# Design review: a nanobody against a BrnT family toxin

The starting design is a 124-residue nanobody that meets its target, a BrnT family toxin from Pseudomonadota, mainly through CDR2. All structures and effects on binding described here are computed, not measured. Numbering is sequential along each chain, not by an antibody scheme.

Target: MRVHFDPAKNERNVRNRGLSFELAAEFDFETALVYVDERRDYGETRYVALGLLDGRLHVLCFTEASDGIRVISFRKANSREVSRYAKVESSR

Starting design: DVQLVESGGGLVQPGGSLRLSCAASGRTSGILTMGWFRQAPGKEREFIGAISISTGIPYYAVSEKGRFTISRDNSKNTLYLQMNSLRPEDTAVYYCAASQTGSLNRNTIGSAYWGQGTLVTVSS

Backbone model:
């Protein structure tokens, strides 16, 4: 699976959050909660994934590419998102 | 020329679980996405979720509350829907869908291949 992204967006994310979009290749999609992002209407389907990276819950927004994903945004999850993830995991 | 056959539906009590299967056959090499929809009596067909064939990443409708899990067996061209904590309002015909053109969601119903559906009834 390849990870694509806008290099300028990645550079800002590294500067502001210390988190490279390249690390999406290490994101645990197997246990992630992934939803279609319907907050905006735009000629492509966007996804929001709540999942683990290095044991810490993160939020990854992405679109599909033919050979992988294109990262739109990537950040650590807040406490409310951690709680939501824990509740869903216990009910599966 | 893509054929989809659902199985695993039936009668289950509230709080129970079911696993649905969908077998794909025919010209499956061009399938980009497979997914699940459902239709309750008198309602529109509702998107549940789908899985990308190239990435293996499942994704769900925003309304999905985490009771359903989509997975795929790559070696068997089989899609699964694991349904837990079932409620009477989950009673519906469940449809497997496949797309050769892109993603699946409520806006792409017209471009998908469809199975015949499998009935799930949740009742005490």
């Amino acid at each position: 699976m390849r990870v694509h992204f806008d290099p300028a967006k990645n550079e800002r994310n590294v500067r502001n959050r210390g988190l490279s979009f390249e690390l999406a290749a290490e994101f645990d999609f197997e246990t992630a909660l992934v939803y279609v992002d319907e907050r905006r209407d735009y000629g492509e389907t966007r996804y929001v994934a709540l999942g683990l990276l290095d044991g810490r819950l993160h939020v990854l927004c992405f679109t599909e590419a033919s050979d992988g994903i294109r990262v739109i945004s990537f950040r650590k999850a807040n406490s409310r998102e951690v709680s939501r993830y824990a509740k869903v995991e216990s009910s599966r | 020329d893509v054929q989809l056959v659902e199985s695993g539906g039936g009668l289950v009590q509230p709080g129970g679980s079911l696993r649905l299967s969908c077998a794909a056959s025919g010209r499956t090499s061009g399938i980009l996405t497979m997914g699940w929809f459902r239709q309750a009596p008198g309602k529109e067909r509702e998107f549940i979720g789908a899985i990308s064939i190239s990435t293996g990443i499942p994704y769900y409708a925003v309304s999905e509350k985490g009771r359903f899990t989509i997975s795929r067996d790559n070696s068997k061209n089989t899609l699964y829907l694991q349904m837990n904590s079932l409620r009477p309002e989950d009673t519906a015909v469940y449809y497997c869908a496949a797309s050769q053109t892109g993603s699946l969601n409520r806006n792409t119903i017209g471009s998908a291949y469809w199975g015949q559906g499998t009935l799930v009834t949740v009742s005490s």

Binder I57 rests against target F29, V34 and F62, and binder Y59 covers target V34, V36 and Y47. Beside this hydrophobic patch, framework residue Y60 forms a backbone-to-backbone hydrogen bond with target V34 and lies against target Y35. Binder S52 and S103 hydrogen-bond to target E64 and T45, respectively.

Each round edits the parent sequence, meaning the best binder so far, and only improvements carry forward.

1. P58→R changes a CDR2 residue that grazes target V34, and N107→R a CDR3 residue with no lasting contact. The predicted effect on binding is an improvement, and both edits stay. R58 forms a salt bridge with target E30 and hydrogen-bonds to its backbone, while R107 brushes target E38. Positive charge probably suits these acidic loops, though neither edit is tested alone.

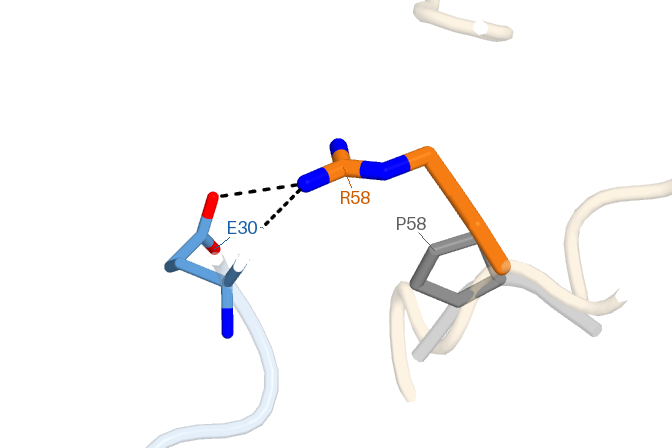
P58→R beside target E30, with the old side chain gray, the new one orange and target residues blue. Each close-up shows one of several predicted models, with close polar atoms joined by dashes; only those that persist from model to model count as bonds in the text.

2. S54→K, T55→K and S103→L replace residues that respectively skim target E64, lie against target G68 and hydrogen-bond to target T45. With these in place, predicted binding is far weaker than for the parent sequence. No reliable complex emerges, so the loss cannot be traced to any one edit.

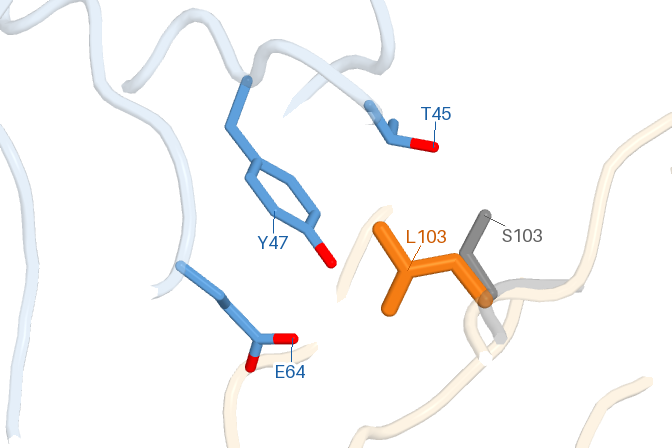
S103→L with target T45, Y47 and E64.

3. T55→K alone alters the residue next to target G68. Against the parent sequence, the variant loses on predicted affinity. K55 keeps that contact and hydrogen-bonds to the backbone of target A65, but binder R58 loses its salt bridge. The longer side chain may shift CDR2 at a cost the new bond does not repay.

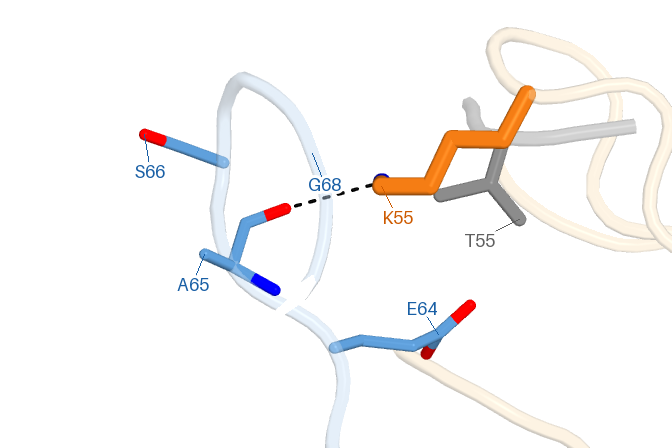
T55→K with target E64, A65, S66 and G68.

4. I53→F enlarges a CDR2 residue that has no persistent target contact. The computed effect is an improvement, and F53 joins the parent sequence. It makes no regular contact either, so the contacts do not explain the gain.

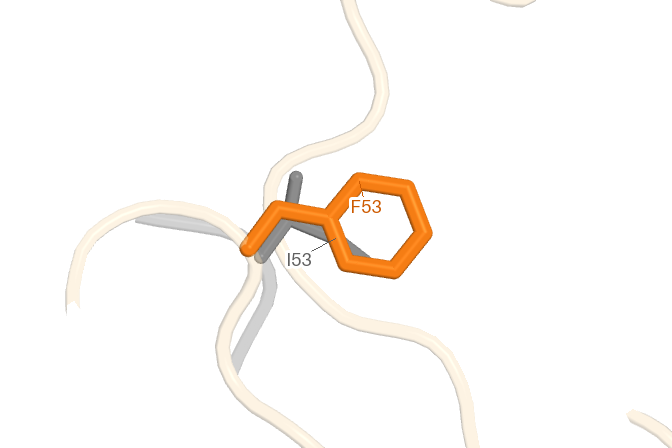
I53→F, with no target residue near enough to draw.

5. T33→A trims a CDR1 residue that does not engage the target. With it in place, modelled binding is stronger, and the edit is kept. A33 also stays out of contact, so any benefit is presumably indirect.

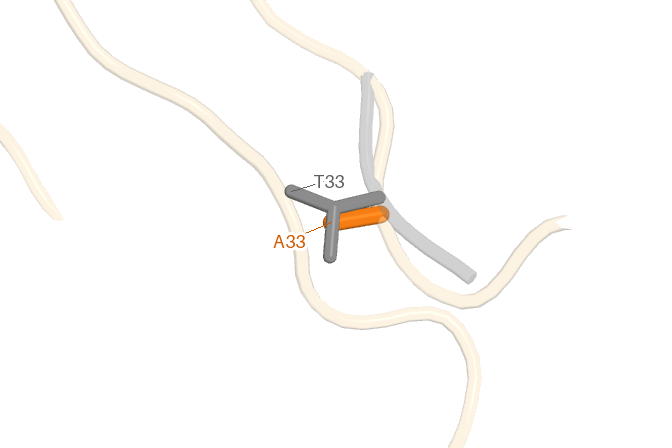
T33→A, with no target residue close enough to show.

6. I57→V shortens the side chain on target F29, V34 and F62, while Y59→F removes the hydroxyl from the ring over target V34, V36 and Y47. The variant loses heavily on predicted affinity and has no dependable binding position. The patch seems sensitive even to conservative edits, although their separate effects are unknown.

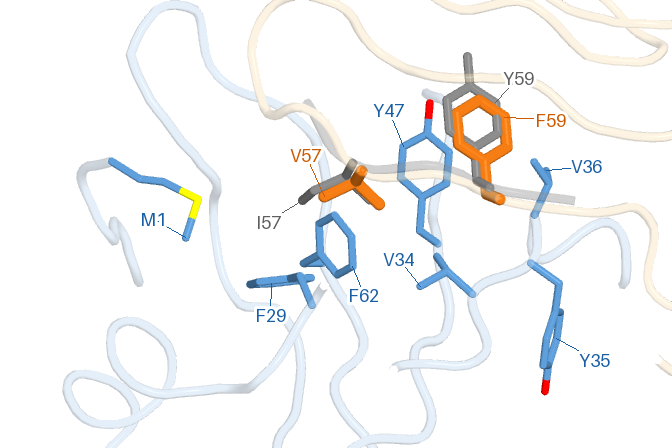
I57→V and Y59→F among target residues including F29, V34, V36, Y47 and F62.

7. I31→T puts a polar side chain at a CDR1 position without stable target contact. Judged against the parent sequence, the predicted effect is neutral, so I31 remains. Threonine gains no partner, consistent with a position outside the interface.

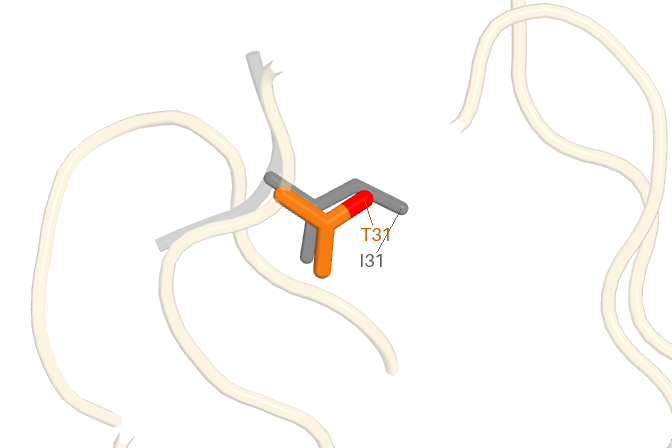
I31→T, with no target residue in drawing range.

8. S103→T adds a methyl group to a serine that now touches target T45 and hydrogen-bonds to target Y47 and E64. Binding is predicted to be weaker than for the parent sequence. T103 bonds only to target T45, suggesting that branching turns the hydroxyl away from its former partners.

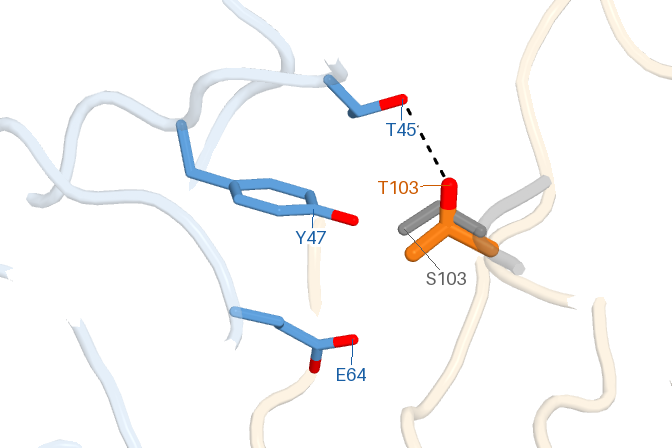
S103→T with target T45, Y47 and E64.

9. I57→T introduces a hydroxyl where isoleucine meets target F29, V34 and F62. The variant loses by a wide margin on computed affinity. T57 retains only target V34, binder T55 leaves target M1 and G68, and binder R58 loses its salt bridge. New contacts elsewhere, with target V36, D41 and R84, do not compensate. A smaller, polar residue probably cannot anchor CDR2 against the two aromatic rings.

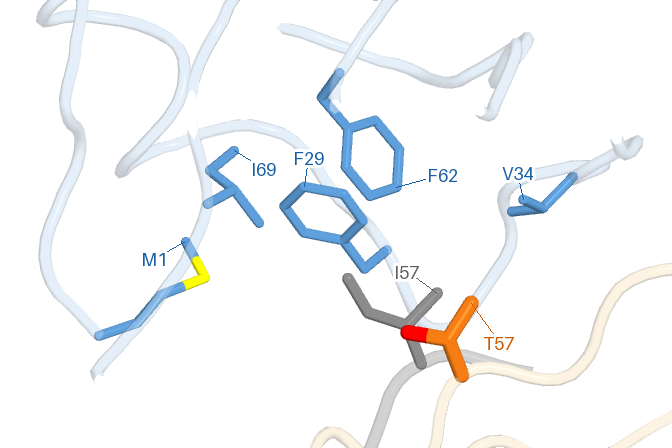
I57→T with target M1, F29, V34, F62 and I69.

10. Y59→M replaces the ring on target V34, V36 and Y47, and R107→D reverses a charge lightly touching target E38, R40 and D41. The predicted effect is a reduction in binding. M59 trades target V36 for E64, and D107 has no lasting partner. Binder S103 and N105 also lose their packing against target T45 and V36, respectively. Both the missing ring and repulsion from a mostly acidic loop could contribute.

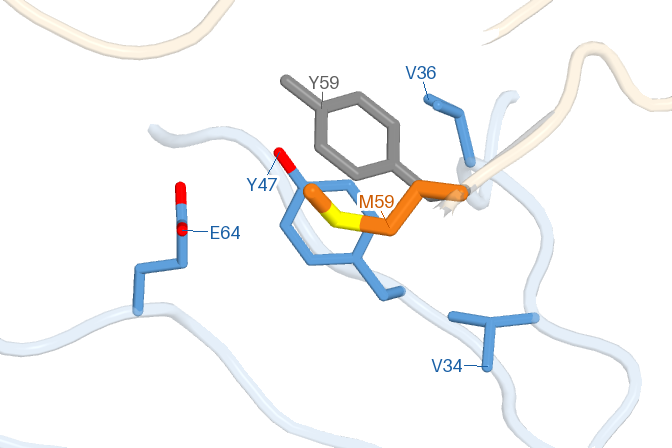
Y59→M with target V34, V36, Y47 and E64.

11. S103→N puts an amide in place of the hydroxyl linking target Y47 and E64. With it, modelled binding is weaker than for the parent sequence. N103 keeps the bond to target Y47 but gives up target E64 and T45, perhaps because its geometry cannot serve all three.

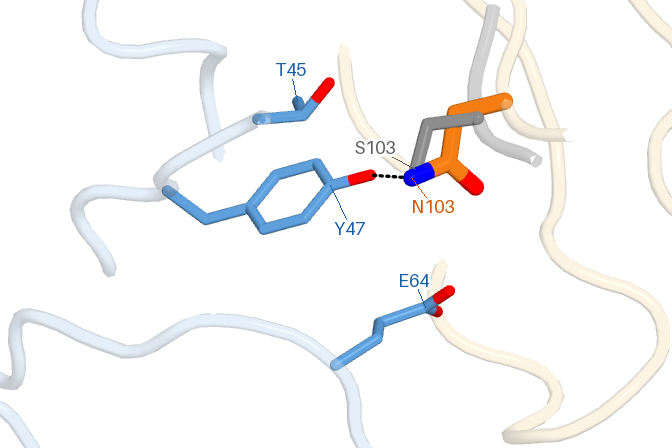
S103→N with target T45, Y47 and E64.

12. S52→V, S103→R and N105→M replace three hydrogen-bonding residues. S52 bonds to target E64, S103 to target Y47 and E64, and N105 to target T45 while also touching target V36. The variant loses badly on predicted affinity and cannot be placed with confidence. Lost polar groups and added bulk are both plausible causes.

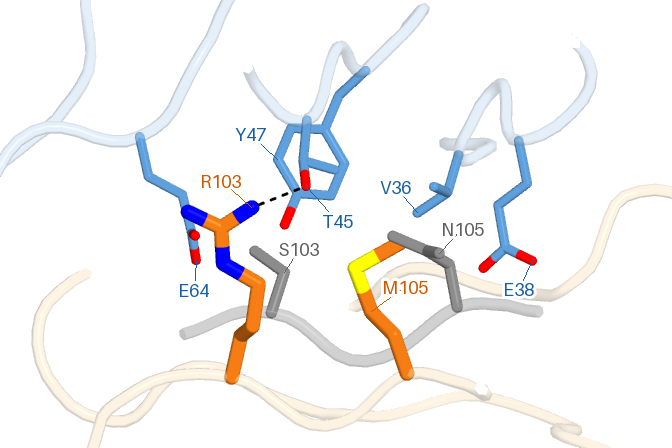
S103→R and N105→M with target V36, E38, T45, Y47 and E64.

13. S52→Y enlarges the serine bonded to target E64, and S54→D adds an acid at the edge of target E64, A65 and S66. The computed effect is a large reduction in binding, with no trustworthy complex to inspect. Tyrosine may crowd the site, aspartate may repel target E64, or both.

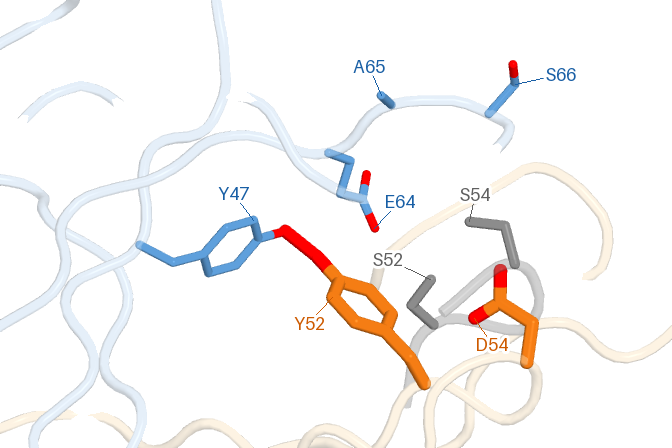
S52→Y and S54→D with target Y47, E64, A65 and S66.

14. S103→Q sets a longer amide where serine contacts target T45, Y47 and E64. Predicted binding is about the same as for the parent sequence, which keeps its serine. Q103 lies along target E64 and hydrogen-bonds to it, and binder S54 gains a bond to the same glutamate. These bonds may offset the lost contacts, since neither threonine nor asparagine bonds to target E64.

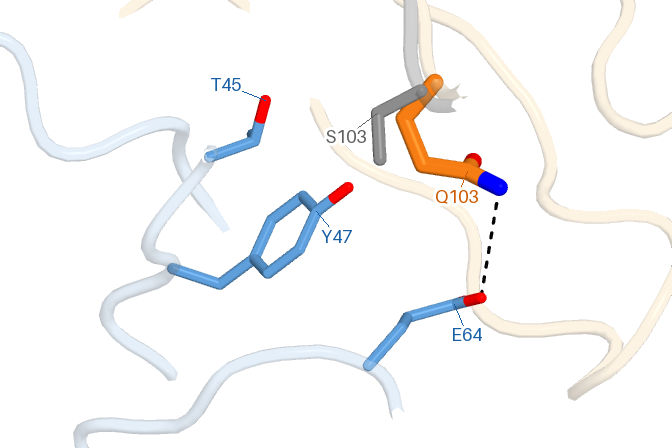
S103→Q with target T45, Y47 and E64.

15. S103→H brings a ring to the same site among target T45, Y47 and E64. Against the parent sequence, the variant loses on expected affinity. H103 touches all three but hydrogen-bonds only to target Y47, while binder F47 gains contact with target V36. Extra packing apparently does not replace the bond to target E64.

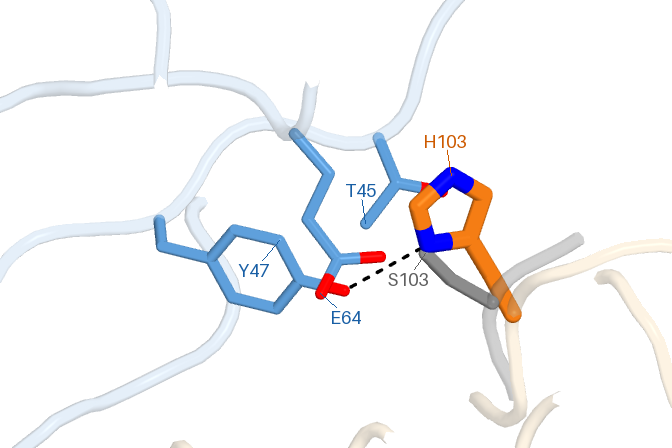
S103→H with target T45, Y47 and E64.

16. I57→Q and Y59→A change both residues on the hydrophobic patch, and R106→K changes a salt-bridge partner of target E38. The predicted effect is a large reduction in binding. Q57 loses target F29 and F62, A59 loses target V36, and K106 holds target E38 only through a backbone hydrogen bond. Binder T55 and R58 lose the same contacts as in round 9, while binder F47 and R107 gain ones with target V36 and R40. The resemblance suggests that position 57 contributes, but the edits are not separated.

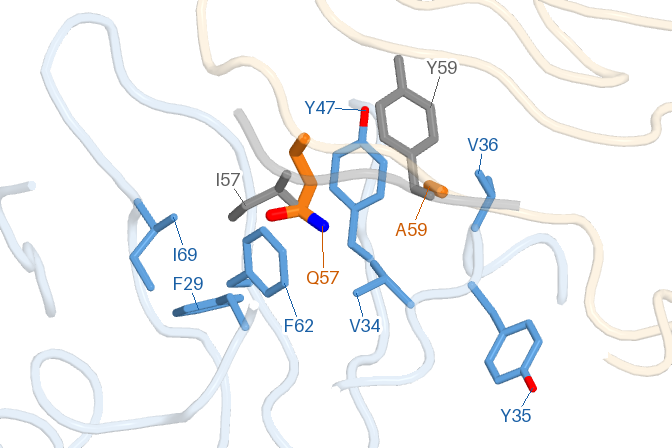
I57→Q and Y59→A among target residues including F29, V34, V36, Y47 and F62.

17. L32→K in CDR1, with G102→S and I109→Q in CDR3, adds polarity at three positions lacking regular target contact. With these in place, predicted binding is stronger, and all three carry forward. S102 grazes target Y47 and E64, while K32 and Q109 remain unengaged. Binder T55 now leans on target E64, and binder S103 loses its packing against target T45. A subtle loop adjustment may be responsible, but no single edit can take the credit.

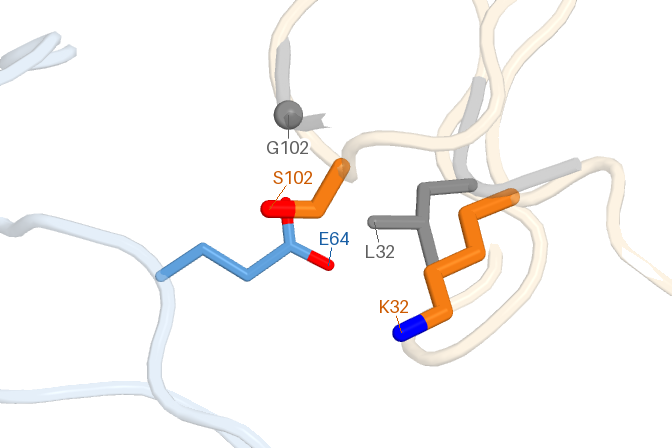
G102→S and L32→K with target E64.

18. I57→Y places a larger, aromatic residue where isoleucine contacts target F29, V34 and F62. The variant loses heavily on modelled affinity. Y57 reaches both phenylalanines but not target V34, and binder T55 comes off target E64, although binder S103 gains a bond to target Y47. Taken with the threonine result, this suggests that the site selects for shape as well as hydrophobicity.

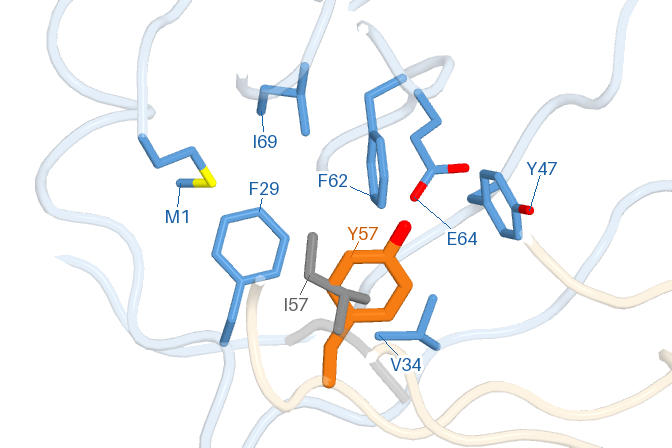
I57→Y among target residues including F29, V34, F62 and E64.

The best design is the one from round 17, carrying L32→K, T33→A, I53→F, P58→R, G102→S, N107→R and I109→Q. It is predicted to bind far better than the starting design, and its interface is modelled with confidence.

Final design: DVQLVESGGGLVQPGGSLRLSCAASGRTSGIKAMGWFRQAPGKEREFIGAISFSTGIRYYAVSEKGRFTISRDNSKNTLYLQMNSLRPEDTAVYYCAASQTSSLNRRTQGSAYWGQGTLVTVSS

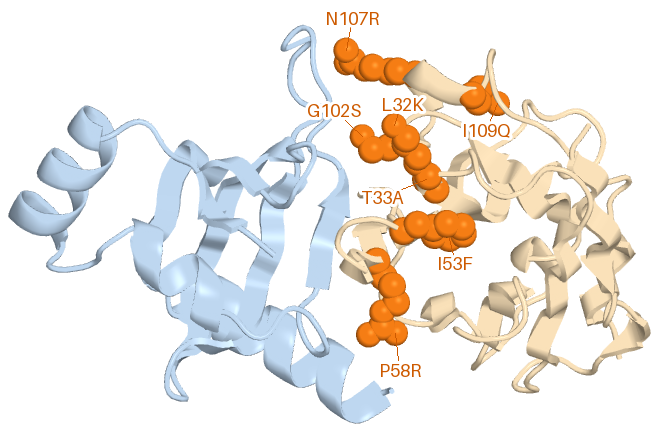
The whole final complex, with the target pale blue, the binder pale orange and side chains that differ from the start as orange spheres.

The predictions favor a binder that covers the target's hydrophobic patch with isoleucine at 57 and tyrosine at 59, while binder Y60 pairs its backbone with target V34 and V36. The case for I57 is firmest, since Y59 is only edited alongside other positions. Around this core they favor arginines facing acidic loops: binder R58 at target E30, R106 at target E38 and R107 at target D41.

Small polar residues suit the rest of the interface. Binder S52 and S54 hydrogen-bond to target E64, binder T55 fits against target M1, E64 and G68, and binder S103 and N105 end up bonded to target T45. Binder A33 and F53 improve predicted binding without lasting contact.

The predictions argue against threonine or tyrosine at binder position 57, lysine at 55, and threonine, asparagine or histidine at 103, where glutamine is tolerated. On the weaker evidence of combined edits, they also discourage replacing Y59, adding bulk at 52 and placing acids at 54 or 107.